The target was human Rho GTPase-activating protein 6 (ARHGAP6).

Target sequence: LSLNPIYRQVPRLVDSCCQHLEKHGLQTVGIFRVGSSKKRVRQLREEFDRGIDVSLEEEHSVHDVAALLKEFLRDMPDPLLTRELYTAFINTLLLEPEEQLGTLQLLIYLLPPCNCDTLHRLLQFLSIVARHADDNISKDGQEVTGNKMTSLNLATIFGPNLLHKQKSSDKEFSVQSSARAEESTAIIAVVQKMIENYEALF

Starting antibody Fv, numbered sequentially along each chain: VH: EVQLVQSGAEVKKPGESLKISCKGSGYSFTNYWIGWVRQMPGKGLEWMGYIYPGDSYTRYSPSFQGQVTISADKSISTAYLQWSSLKASDTAMYYCARTPYDEYSSYWFDYWGQGTLVTVSS VL: QSVLTQPPSVSGAPGQRVTISCTGSSSNIGAGYDVHWYQQLPGTAPKLLIYGNSNRPSGVPDRFSGSKSGTSASLAITGLQSEDEADYYCQSYDSSLSAYVFGGGTKLTVL

Structure prediction before any mutation:
């Protein structure tokens, strides 16, 4: 059922960013919450838009790759979870807790196949990041610094990029209305539930 | 109007605990970071850390990691800076500031509290 | 050990132009991180003057301007007024320290 989701309809940019960050970014404190170079990110985006074989390597900053991934999701003409299903996703929170997960599974199934595959890849990646959030001690007794990005933190960052009524852009910086704040809270809760229940949803 | 109002000046002895506060109003408190900045007497500004009250994510400057605790209570739009055991070298002015974030400009401090003077002496 | 170096002081007469430099390195300004500027009038909290290298928030006069080139940034103040007498700080991010850093500050004296 979910044996090989990543070889289906996942944009190369998304898969490349996730692979790079899984390899190099899991121990980066505050990944997705550290600023990046606008010039370098724009250049990478242009290369993906034009290039056949863009390869993200060790010299590419994890913060630039993180920004590239967020920018791609934010700039999609229709958000990954789709404007059509926006209200349905938000309304899953009104259901009894035991019904919410099954309803999310159904809604994910209703996404276009490309969106479903991409969401699968993204949630797999985000769940891995969240599992590396806490500090720990390796078997050799060495401290391993966690990235400090919980599923709630990741949902706070990615929620508005995945599910919104209007395209996020330069204006997102100036969110001021209480209606928009409540909208963000619901979106964050839905995406957090998806990250935390990734394996059950696919 | 955006306002950040800090708790009043404190006079403490070494070893005592302290928690100072920063109450935000006039904006959506949970949608902006709150940063803490120290200014020692006659010295410049030092970033201590910040918190995103919406999800309680905190980050500390390496210079302050383990020396202070930053927290927030979003139900009363208030952020806190806290010491478990004050030292004389903690004598300083402490500012909170609302901290917008942008992927490329990173973090800056657009509205500042009035400051809380903390004096630690025997 | 401020990683952003500012001159300790600058001065100018009313009506003149002054500039305040903020010199960093390849791990901060040279790595492409933006520079922000703050004014601190005597006995008061700092106030944002410039963010994102050159953007003025509402209420800041256009005689304040910022620029960035290479590993350095500059704050320019034209039409100098006595009320501009203050301390000025630049701020950026340093990747080697994993910290947001302020410059050491520059005291502006209006003659």
């Amino acid at each position: 059922l979910s044996l090989n989701p990543i070889y289906r309809q996942v944009p190369r940019l998304v898969d490349s960013c996730c692979q790079h960050l899984e390899k190099h970014g899991l121990q980066t404190v505050g990944i997705f919450r550290v600023g990046s170079s606008k010039k370098r990110v724009r250049q990478l985006r242009e290369e993906f838009d034009r290039g056949i074989d863009v390869s993200l390597e060790e010299e590419h900053s994890v913060h630039d790759v993180a920004a590239l991934l967020k920018e791609f999701l934010r700039d999609m003409p229709d958000p990954l979870l789709t404007r059509e299903l926006y209200t349905a996703f938000i309304n899953t929170l009104l259901l009894e807790p035991e019904e919410q997960l099954g309803t999310l599974q159904l809604l994910i199934y209703l996404l276009p196949p490309c969106n479903c595959d991409t969401l699968h890849r993204l949630l797999q990646f985000l769940s891995i990041v969240a599992r590396h959030a806490d500090d720990n001690i390796s078997k050799d007794g060495q401290e391993v610094t966690g990235n400090k990005m919980t599923s709630l933190n990741l949902a706070t960052i990615f929620g508005p990029n995945l599910l919104h009524k209007q395209k996020s852009s330069d204006k997102e910086f100036s969110v001021q209305s209480s209606a928009r704040a409540e909208e963000s809270t619901a979106i964050i809760a839905v995406v957090q539930k998806m990250i935390e229940n990734y394996e059950a949803l696919f | 109007e955006v306002q950040l109002v800090q708790s009043g000046a404190e006079v403490k002895k070494p070893g005592e605990s302290l928690k100072i506060s920063c109450k935000g109003s006039g904006y959506s408190f949970t949608n902006y970071w709150i940063g803490w900045v120290r200014q020692m007497p006659g010295k410049g500004l030092e970033w201590m850390g910040y918190i995103y009250p919406g999800d309680s994510y905190t980050r500390y400057s390496p210079s302050f990691q383990g020396q202070v605790t930053i927290s927030a209570d979003k139900s009363i739009s208030t952020a806190y800076l806290q010491w478990s055991s004050l030292k004389a070298s903690d004598t300083a002015m402490y500012y909170c500031a609302r901290t917008p974030y942008d992927e490329y400009s990173s973090y800056w401090f657009d509205y500042w509290g009035q400051g809380t003077l903390v004096t630690v002496s025997s | 050990q401020s990683v952003l170096t500012q001159p300790p002081s600058v001065s100018g007469a009313p009506g003149q132009r002054v500039t305040i430099s903020c010199t960093g390195s390849s791990s901060n300004i040279g790595a492409g991180y933006d520079v922000h500027w703050y004014q601190q009038l005597p006995g008061t909290a700092p106030k944002l003057l410039i963010y994102g290298n050159s953007n003025r928030p509402s209420g800041v006069p256009d005689r304040f301007s910022g620029s960035k080139s290479g590993t350095s940034a500059s704050l320019a103040i034209t039409g100098l007024q006595s009320e501009d007498e203050a301390d000025y700080y630049c701020q950026s991010y340093d990747s080697s320290l994993s910290a947001y850093v302020f410059g050491g500050g520059t005291k502006l004296t209006v003659l």

All structures, and all verdicts on whether a mutation strengthened, weakened or maintained binding, were computed rather than measured.

The first candidate, heavy-chain p.Tyr50Ile/p.Asp102Glu, slightly underperformed the starting design in silico. In CDR-H2, Tyr50 had grazed target Arg33, whereas the smaller isoleucine made no lasting contact. In CDR-H3, lengthening Asp102 to glutamate brought it just within reach of target Gln176. These marginal contacts did not clearly explain the decline, and the starting design remained the baseline.

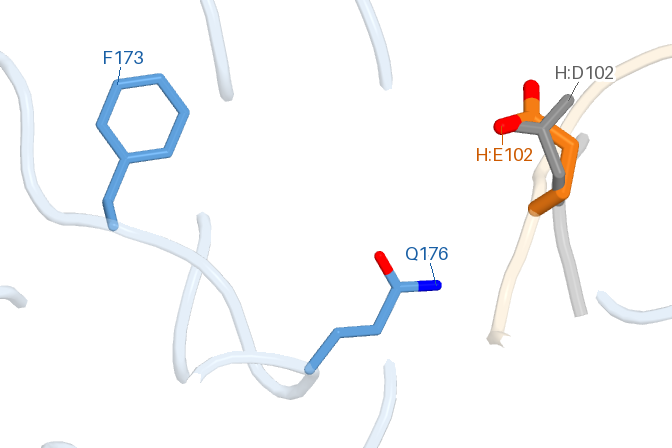
Heavy-chain p.Asp102Glu, with the old side chain in gray, the new one in orange, and target Phe173 and Gln176 in blue. Only one of the repeated predictions is pictured each time, with dashes for its possible hydrogen bonds; a bond that most other predictions lack is treated as absent in the text.

Heavy-chain p.Tyr50Ile/p.Ser106Thr left predicted affinity about the same. Position 50 again lost its light touch on target Arg33. In CDR-H3, threonine kept serine's hydroxyl and added a methyl group, but merely exchanged a glancing contact with target Gly35 for one with Ser36. Neither mutation was kept.

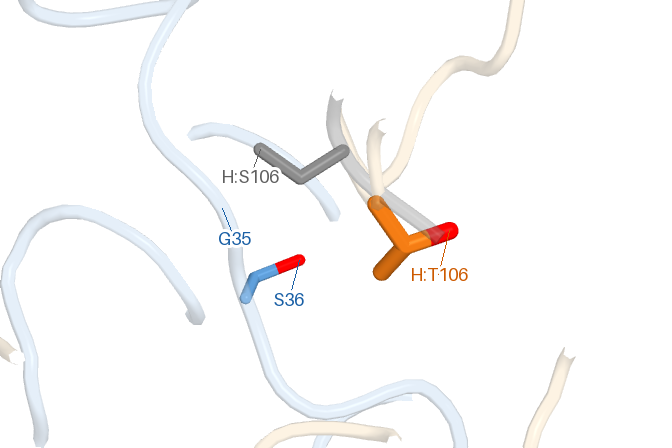
Heavy-chain p.Ser106Thr beside target Gly35 and Ser36.

The combination heavy-chain p.Tyr50Ile/p.Trp108Tyr/light-chain p.Ser95Asp was computed to be unfavorable. Asp95 in CDR-L3 formed a salt bridge with target Arg40, where serine had no partner. Ile50 made no stable target contact, nor did either aromatic residue at CDR-H3 position 108. The contacts left the loss unexplained, but showed that a new salt bridge need not improve a design. The baseline stood.

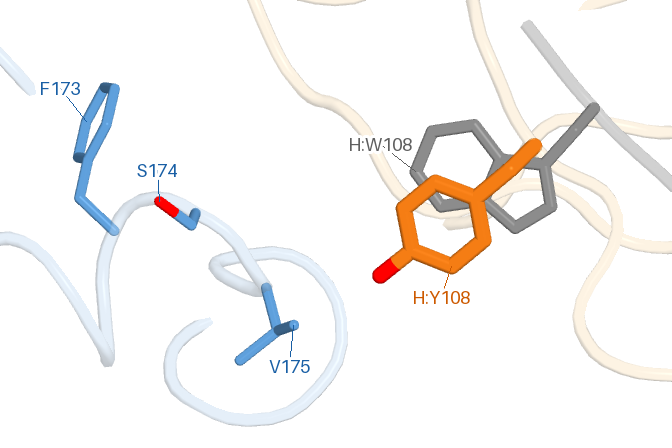
Heavy-chain p.Trp108Tyr with target Phe173, Ser174 and Val175.

Heavy-chain p.Tyr50Ile/p.Ser105Glu was predicted to be harmless, though no improvement. Unlike the serine it replaced in CDR-H3, Glu105 reached the target, lying against Arg33 and Val34 and pairing its charge with Lys70. Heavy-chain Arg59 also gained a hydrogen bond to the backbone of target Arg33, while position 50 fell out of contact. The added interactions brought no net benefit, and the candidate was set aside.

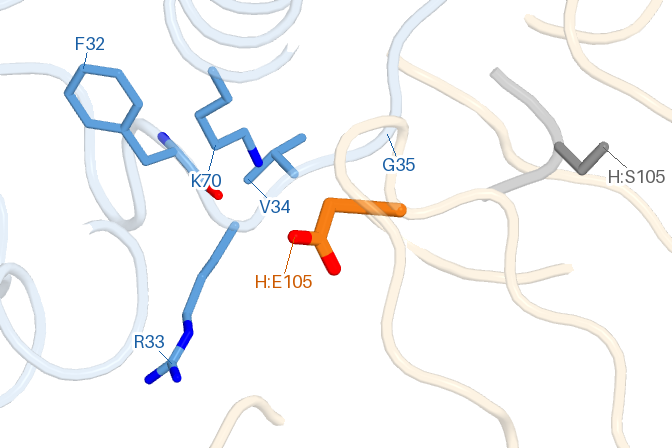
Heavy-chain p.Ser105Glu with target Arg33, Val34 and Lys70, the old binder superimposed on the new pose.

With heavy-chain p.Tyr50Ile/p.Tyr57Trp, predicted affinity was higher. Tyr57 in CDR-H2 had rested against target Arg33, Lys148, Met149 and Asn153. Tryptophan covered Gly30, Arg33, Met149 and Asn153 and hydrogen-bonded to the Lys148 backbone. Its broad ring and NH donor plausibly suited these target loops. Ile50 remained out of contact and had accompanied no earlier gain, so Trp57 seemed the likelier contributor, although it was not tested alone. Both mutations entered the baseline.

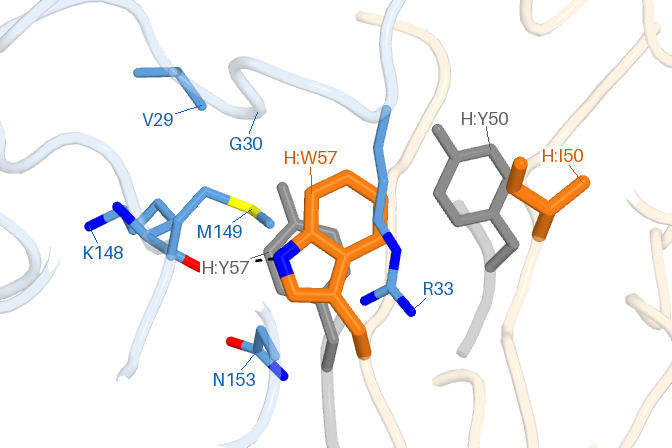
Heavy-chain p.Tyr50Ile/p.Tyr57Trp with target Gly30, Arg33, Lys148, Met149 and Asn153.

Heavy-chain p.Ile50Trp/p.Trp57Tyr underperformed this baseline in silico. Despite its bulk, Trp50 engaged the target no more than isoleucine had. Restoring Tyr57 gave up the packing against target Gly30 and the hydrogen bond to the Lys148 backbone. This was consistent with a preference for tryptophan at 57, though a cost from Trp50 could not be excluded. Ile50 and Trp57 stayed.

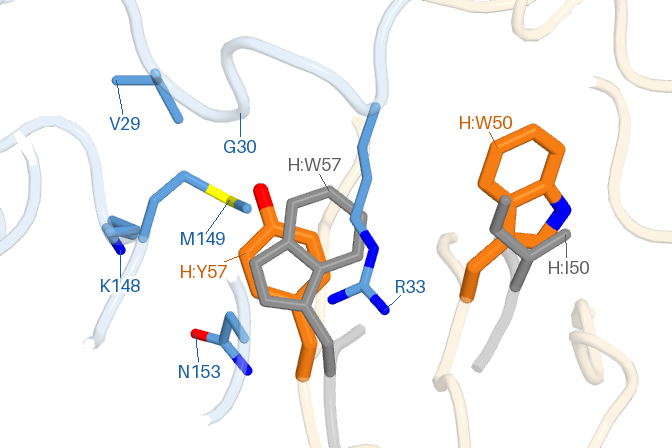
Heavy-chain p.Ile50Trp/p.Trp57Tyr near target Gly30, Arg33, Lys148 and Met149.

Heavy-chain p.Asn31Ser/p.Glu103Ile/p.Ser105Glu was computed to be slightly favorable. In CDR-H3, Ile103 surrendered glutamate's salt bridge to target Arg74, but kept its backbone hydrogen bond to Lys70 and lay against Glu71 as well as Lys70 and Arg74. Such long charged side chains offer hydrocarbon stems for nonpolar packing. Glu105 added target Arg33 to serine's contact with Val34 and formed a salt bridge with Lys70. In CDR-H1, Ser31 lost asparagine's faint contacts, and light-chain Tyr33 left target Gly35. The small gain could not be assigned to one mutation, and all three were carried forward.

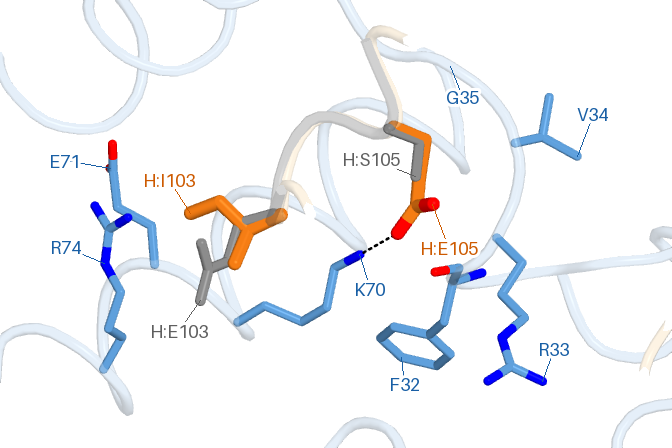
Heavy-chain p.Glu103Ile/p.Ser105Glu with target Arg33, Val34, Lys70, Glu71 and Arg74.

Predicted affinity was lower for heavy-chain p.Trp57Tyr/light-chain p.Ser95Asp. Tyr57 lacked tryptophan's hydrogen bond to target Lys148 and its contact with Asn153. Asp95 again paired with target Arg40, but the backbone of light-chain Ala31 lost its hydrogen bond to that arginine, so the salt bridge may have been only a trade. New hydrogen bonds from heavy-chain Tyr32 to the target backbone at Ser174 and Gln176 apparently did not compensate. The baseline was retained.

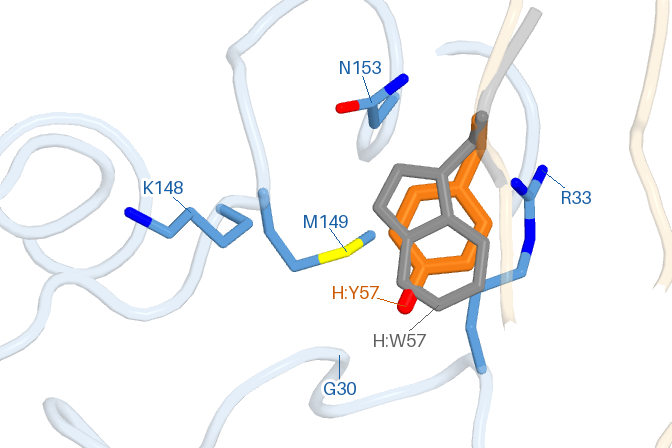
Heavy-chain p.Trp57Tyr with target Gly30, Arg33, Lys148, Met149 and Asn153.

The candidate heavy-chain p.Trp57Tyr/p.Ser106His/light-chain p.Ser95Asp roughly matched the baseline in silico. It differed from the preceding candidate only by His106, which hydrogen-bonded to the backbone of target Ser36, where serine had made no lasting contact. Histidine therefore offset the predicted cost of the other two mutations, perhaps because its longer polar side chain could reach that backbone. With no overall gain, the set was not adopted.

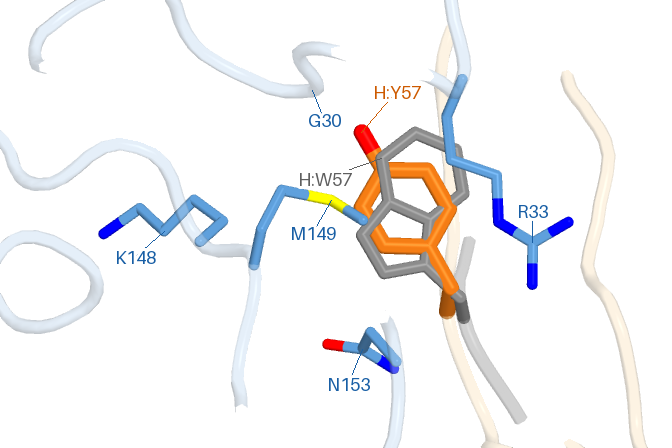
Heavy-chain p.Trp57Tyr in this candidate, beside target Arg33, Lys148 and Met149.

Heavy-chain p.Gly26Leu/p.Arg59Val was predicted to be harmful. Leu26 in CDR-H1 gained only slight contact with target Ser174 and Ser177, while the short Val59 in CDR-H2 lost arginine's packing against target Val34. Nearby, heavy-chain Trp33 left target Arg33, and Trp57 lost its hydrogen bond to target Lys148, although heavy-chain Ser28 and Ser31 gained contacts. Arg59 may have supported its neighbors, or replacing the flexible Gly26 may have strained its loop. Both mutations were discarded.

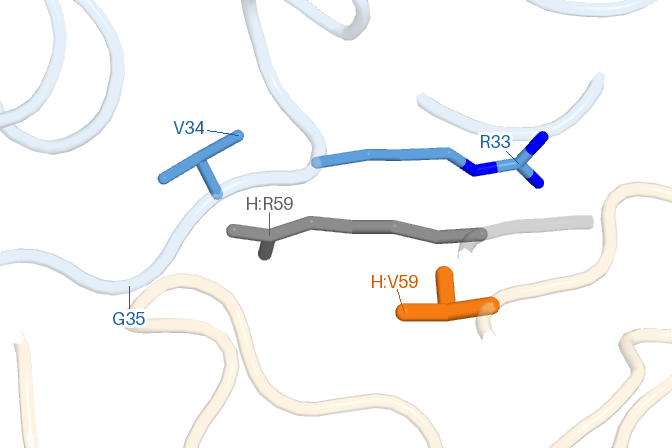
Heavy-chain p.Arg59Val with target Arg33, Val34 and Gly35.

The single mutation heavy-chain p.Ser31Thr was computed to be neutral. Serine had no persistent partner, whereas threonine, with its extra methyl group, settled against target Gln176 and Ala181. Heavy-chain Ser28 and Tyr32 gained hydrogen bonds to target Ser178 and Gln176, respectively. Extra contact along this stretch seemed to be worth little, and Ser31 stayed.

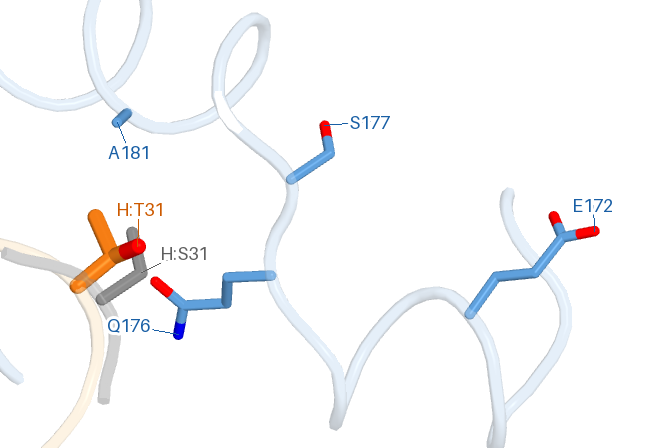
Heavy-chain p.Ser31Thr near target Gln176, Ser177 and Ala181.

Heavy-chain p.Pro100Ser/light-chain p.Ser98Tyr outperformed the baseline in silico. Neither original residue had steadily engaged the target. Tyr98 in CDR-L3 now lay against target Val34, a natural pairing of aromatic and aliphatic surfaces. Ser100 in CDR-H3 only brushed target Gln176 and Ser178, but removing proline may have freed the loop to adjust. Heavy-chain Ser28 and Ser31 met target Glu182, and heavy-chain Tyr32 met Ser178. Meanwhile, heavy-chain Trp57 left target Asn153, and light-chain Ala31 lost its bond to target Arg40. The two mutations shared the credit and joined the baseline.

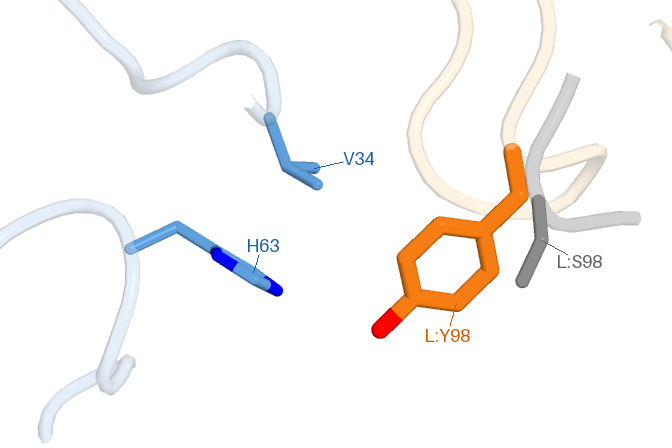
Light-chain p.Ser98Tyr with target Val34 and His63.

Predicted affinity hardly moved with light-chain p.Tyr98His. The smaller, more polar ring lost contact with target Val34. The recently gained CDR-H1 contacts also disappeared, while light-chain Ala31 regained its bond to target Arg40. Tyrosine's packing thus appeared dispensable, which cautioned against crediting the preceding gain to that contact alone. The baseline kept Tyr98.

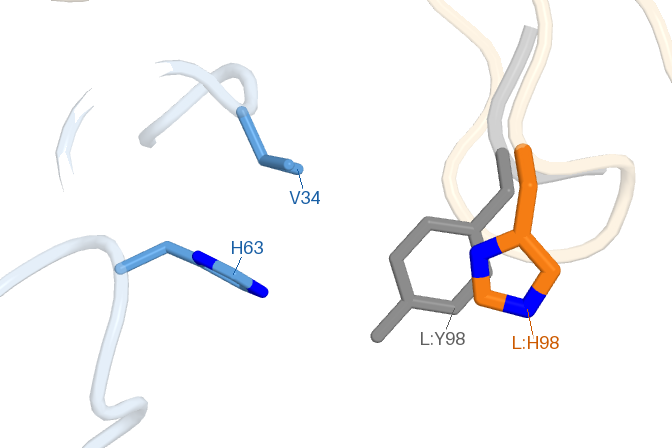
Light-chain p.Tyr98His with target Val34 and His63.

Applied to the updated baseline, heavy-chain p.Trp57Tyr/p.Ser106His/light-chain p.Ser95Asp was again predicted to be harmless without being helpful. Position 57 lost target Gly30 and the hydrogen bond to Lys148, while His106 bonded to the backbone of target Ser36 and Asp95 paired with target Arg40. The gains and losses seemed to cancel, and nothing was carried forward.

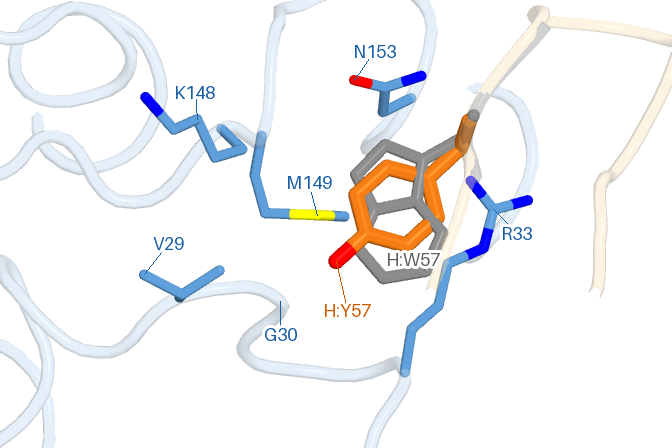
Heavy-chain p.Trp57Tyr alongside target Val29, Gly30, Arg33, Lys148 and Met149.

Heavy-chain p.Ile103Lys/light-chain p.Gly30Glu/p.Tyr98Thr performed about as well as the baseline in silico. Lys103 exchanged isoleucine's contacts with target Lys70, Arg74 and Ser177 for salt bridges to Glu71, Asp75 and Asp170 and packing against Phe173. This patch of mixed charge apparently accommodated quite different side chains. Glu30 in CDR-L1 lost glycine's faint contact with target Lys39, Thr98 did not reach target Val34, and CDR-H1 lost packing against target Ser178 and Glu182. The baseline was unchanged.

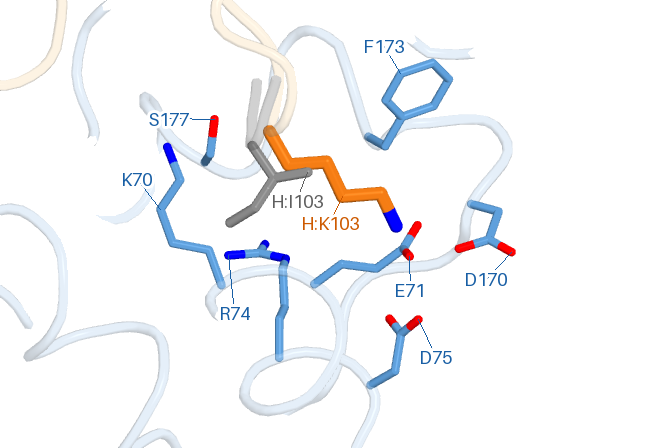
Heavy-chain p.Ile103Lys with target Lys70, Glu71, Arg74, Asp75, Asp170 and Phe173.

The best design overall carried heavy-chain p.Asn31Ser/p.Tyr50Ile/p.Tyr57Trp/p.Pro100Ser/p.Glu103Ile/p.Ser105Glu and light-chain p.Ser98Tyr. It far outperformed the starting design in silico, and its interface was modelled with confidence.

Final sequence: VH: EVQLVQSGAEVKKPGESLKISCKGSGYSFTSYWIGWVRQMPGKGLEWMGIIYPGDSWTRYSPSFQGQVTISADKSISTAYLQWSSLKASDTAMYYCARTSYDIYESYWFDYWGQGTLVTVSS VL: QSVLTQPPSVSGAPGQRVTISCTGSSSNIGAGYDVHWYQQLPGTAPKLLIYGNSNRPSGVPDRFSGSKSGTSASLAITGLQSEDEADYYCQSYDSSLYAYVFGGGTKLTVL

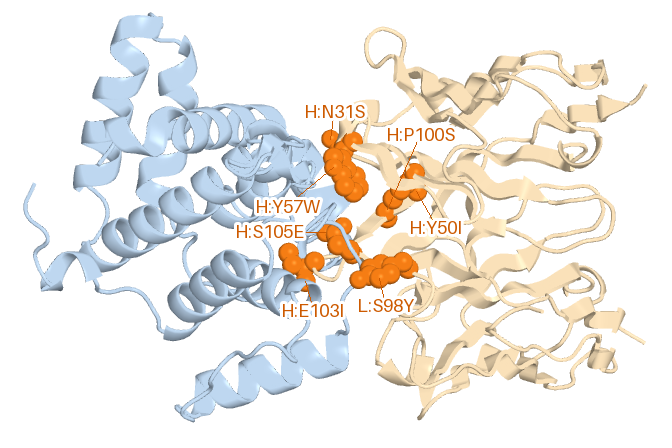
The whole final complex, with the target in pale blue, the binder in pale orange, and side chains that differ from the start as orange spheres.

The predictions favored a binder that enclosed target Arg33 and Val34. Heavy-chain Trp33, Asp55 and Tyr107 supplied aromatic packing, a salt bridge and a hydrogen bond at Arg33, while heavy-chain Arg59 and light-chain Tyr98 covered Val34. The most consistent preference was for tryptophan at heavy-chain 57, a large ring able to hydrogen-bond to the backbone of target Lys148. In CDR-H3, the favored combination had serine at 100, a nonpolar residue at 103, tyrosine at 104 against target Lys38, Val41 and Glu71, and an acid at 105 facing target Lys70. These were not tested individually, and lysine at 103 was tolerated alongside other mutations. Heavy-chain 31 and light-chain 98 also allowed alternatives.

The predictions disfavored returning heavy-chain 57 to tyrosine without a compensating His106, and replacing heavy-chain Gly26 and Arg59 together with leucine and valine. They also gave no reason to pursue a salt bridge to target Arg40 from light-chain 95, since it formed in every candidate carrying Asp95 and none of them improved.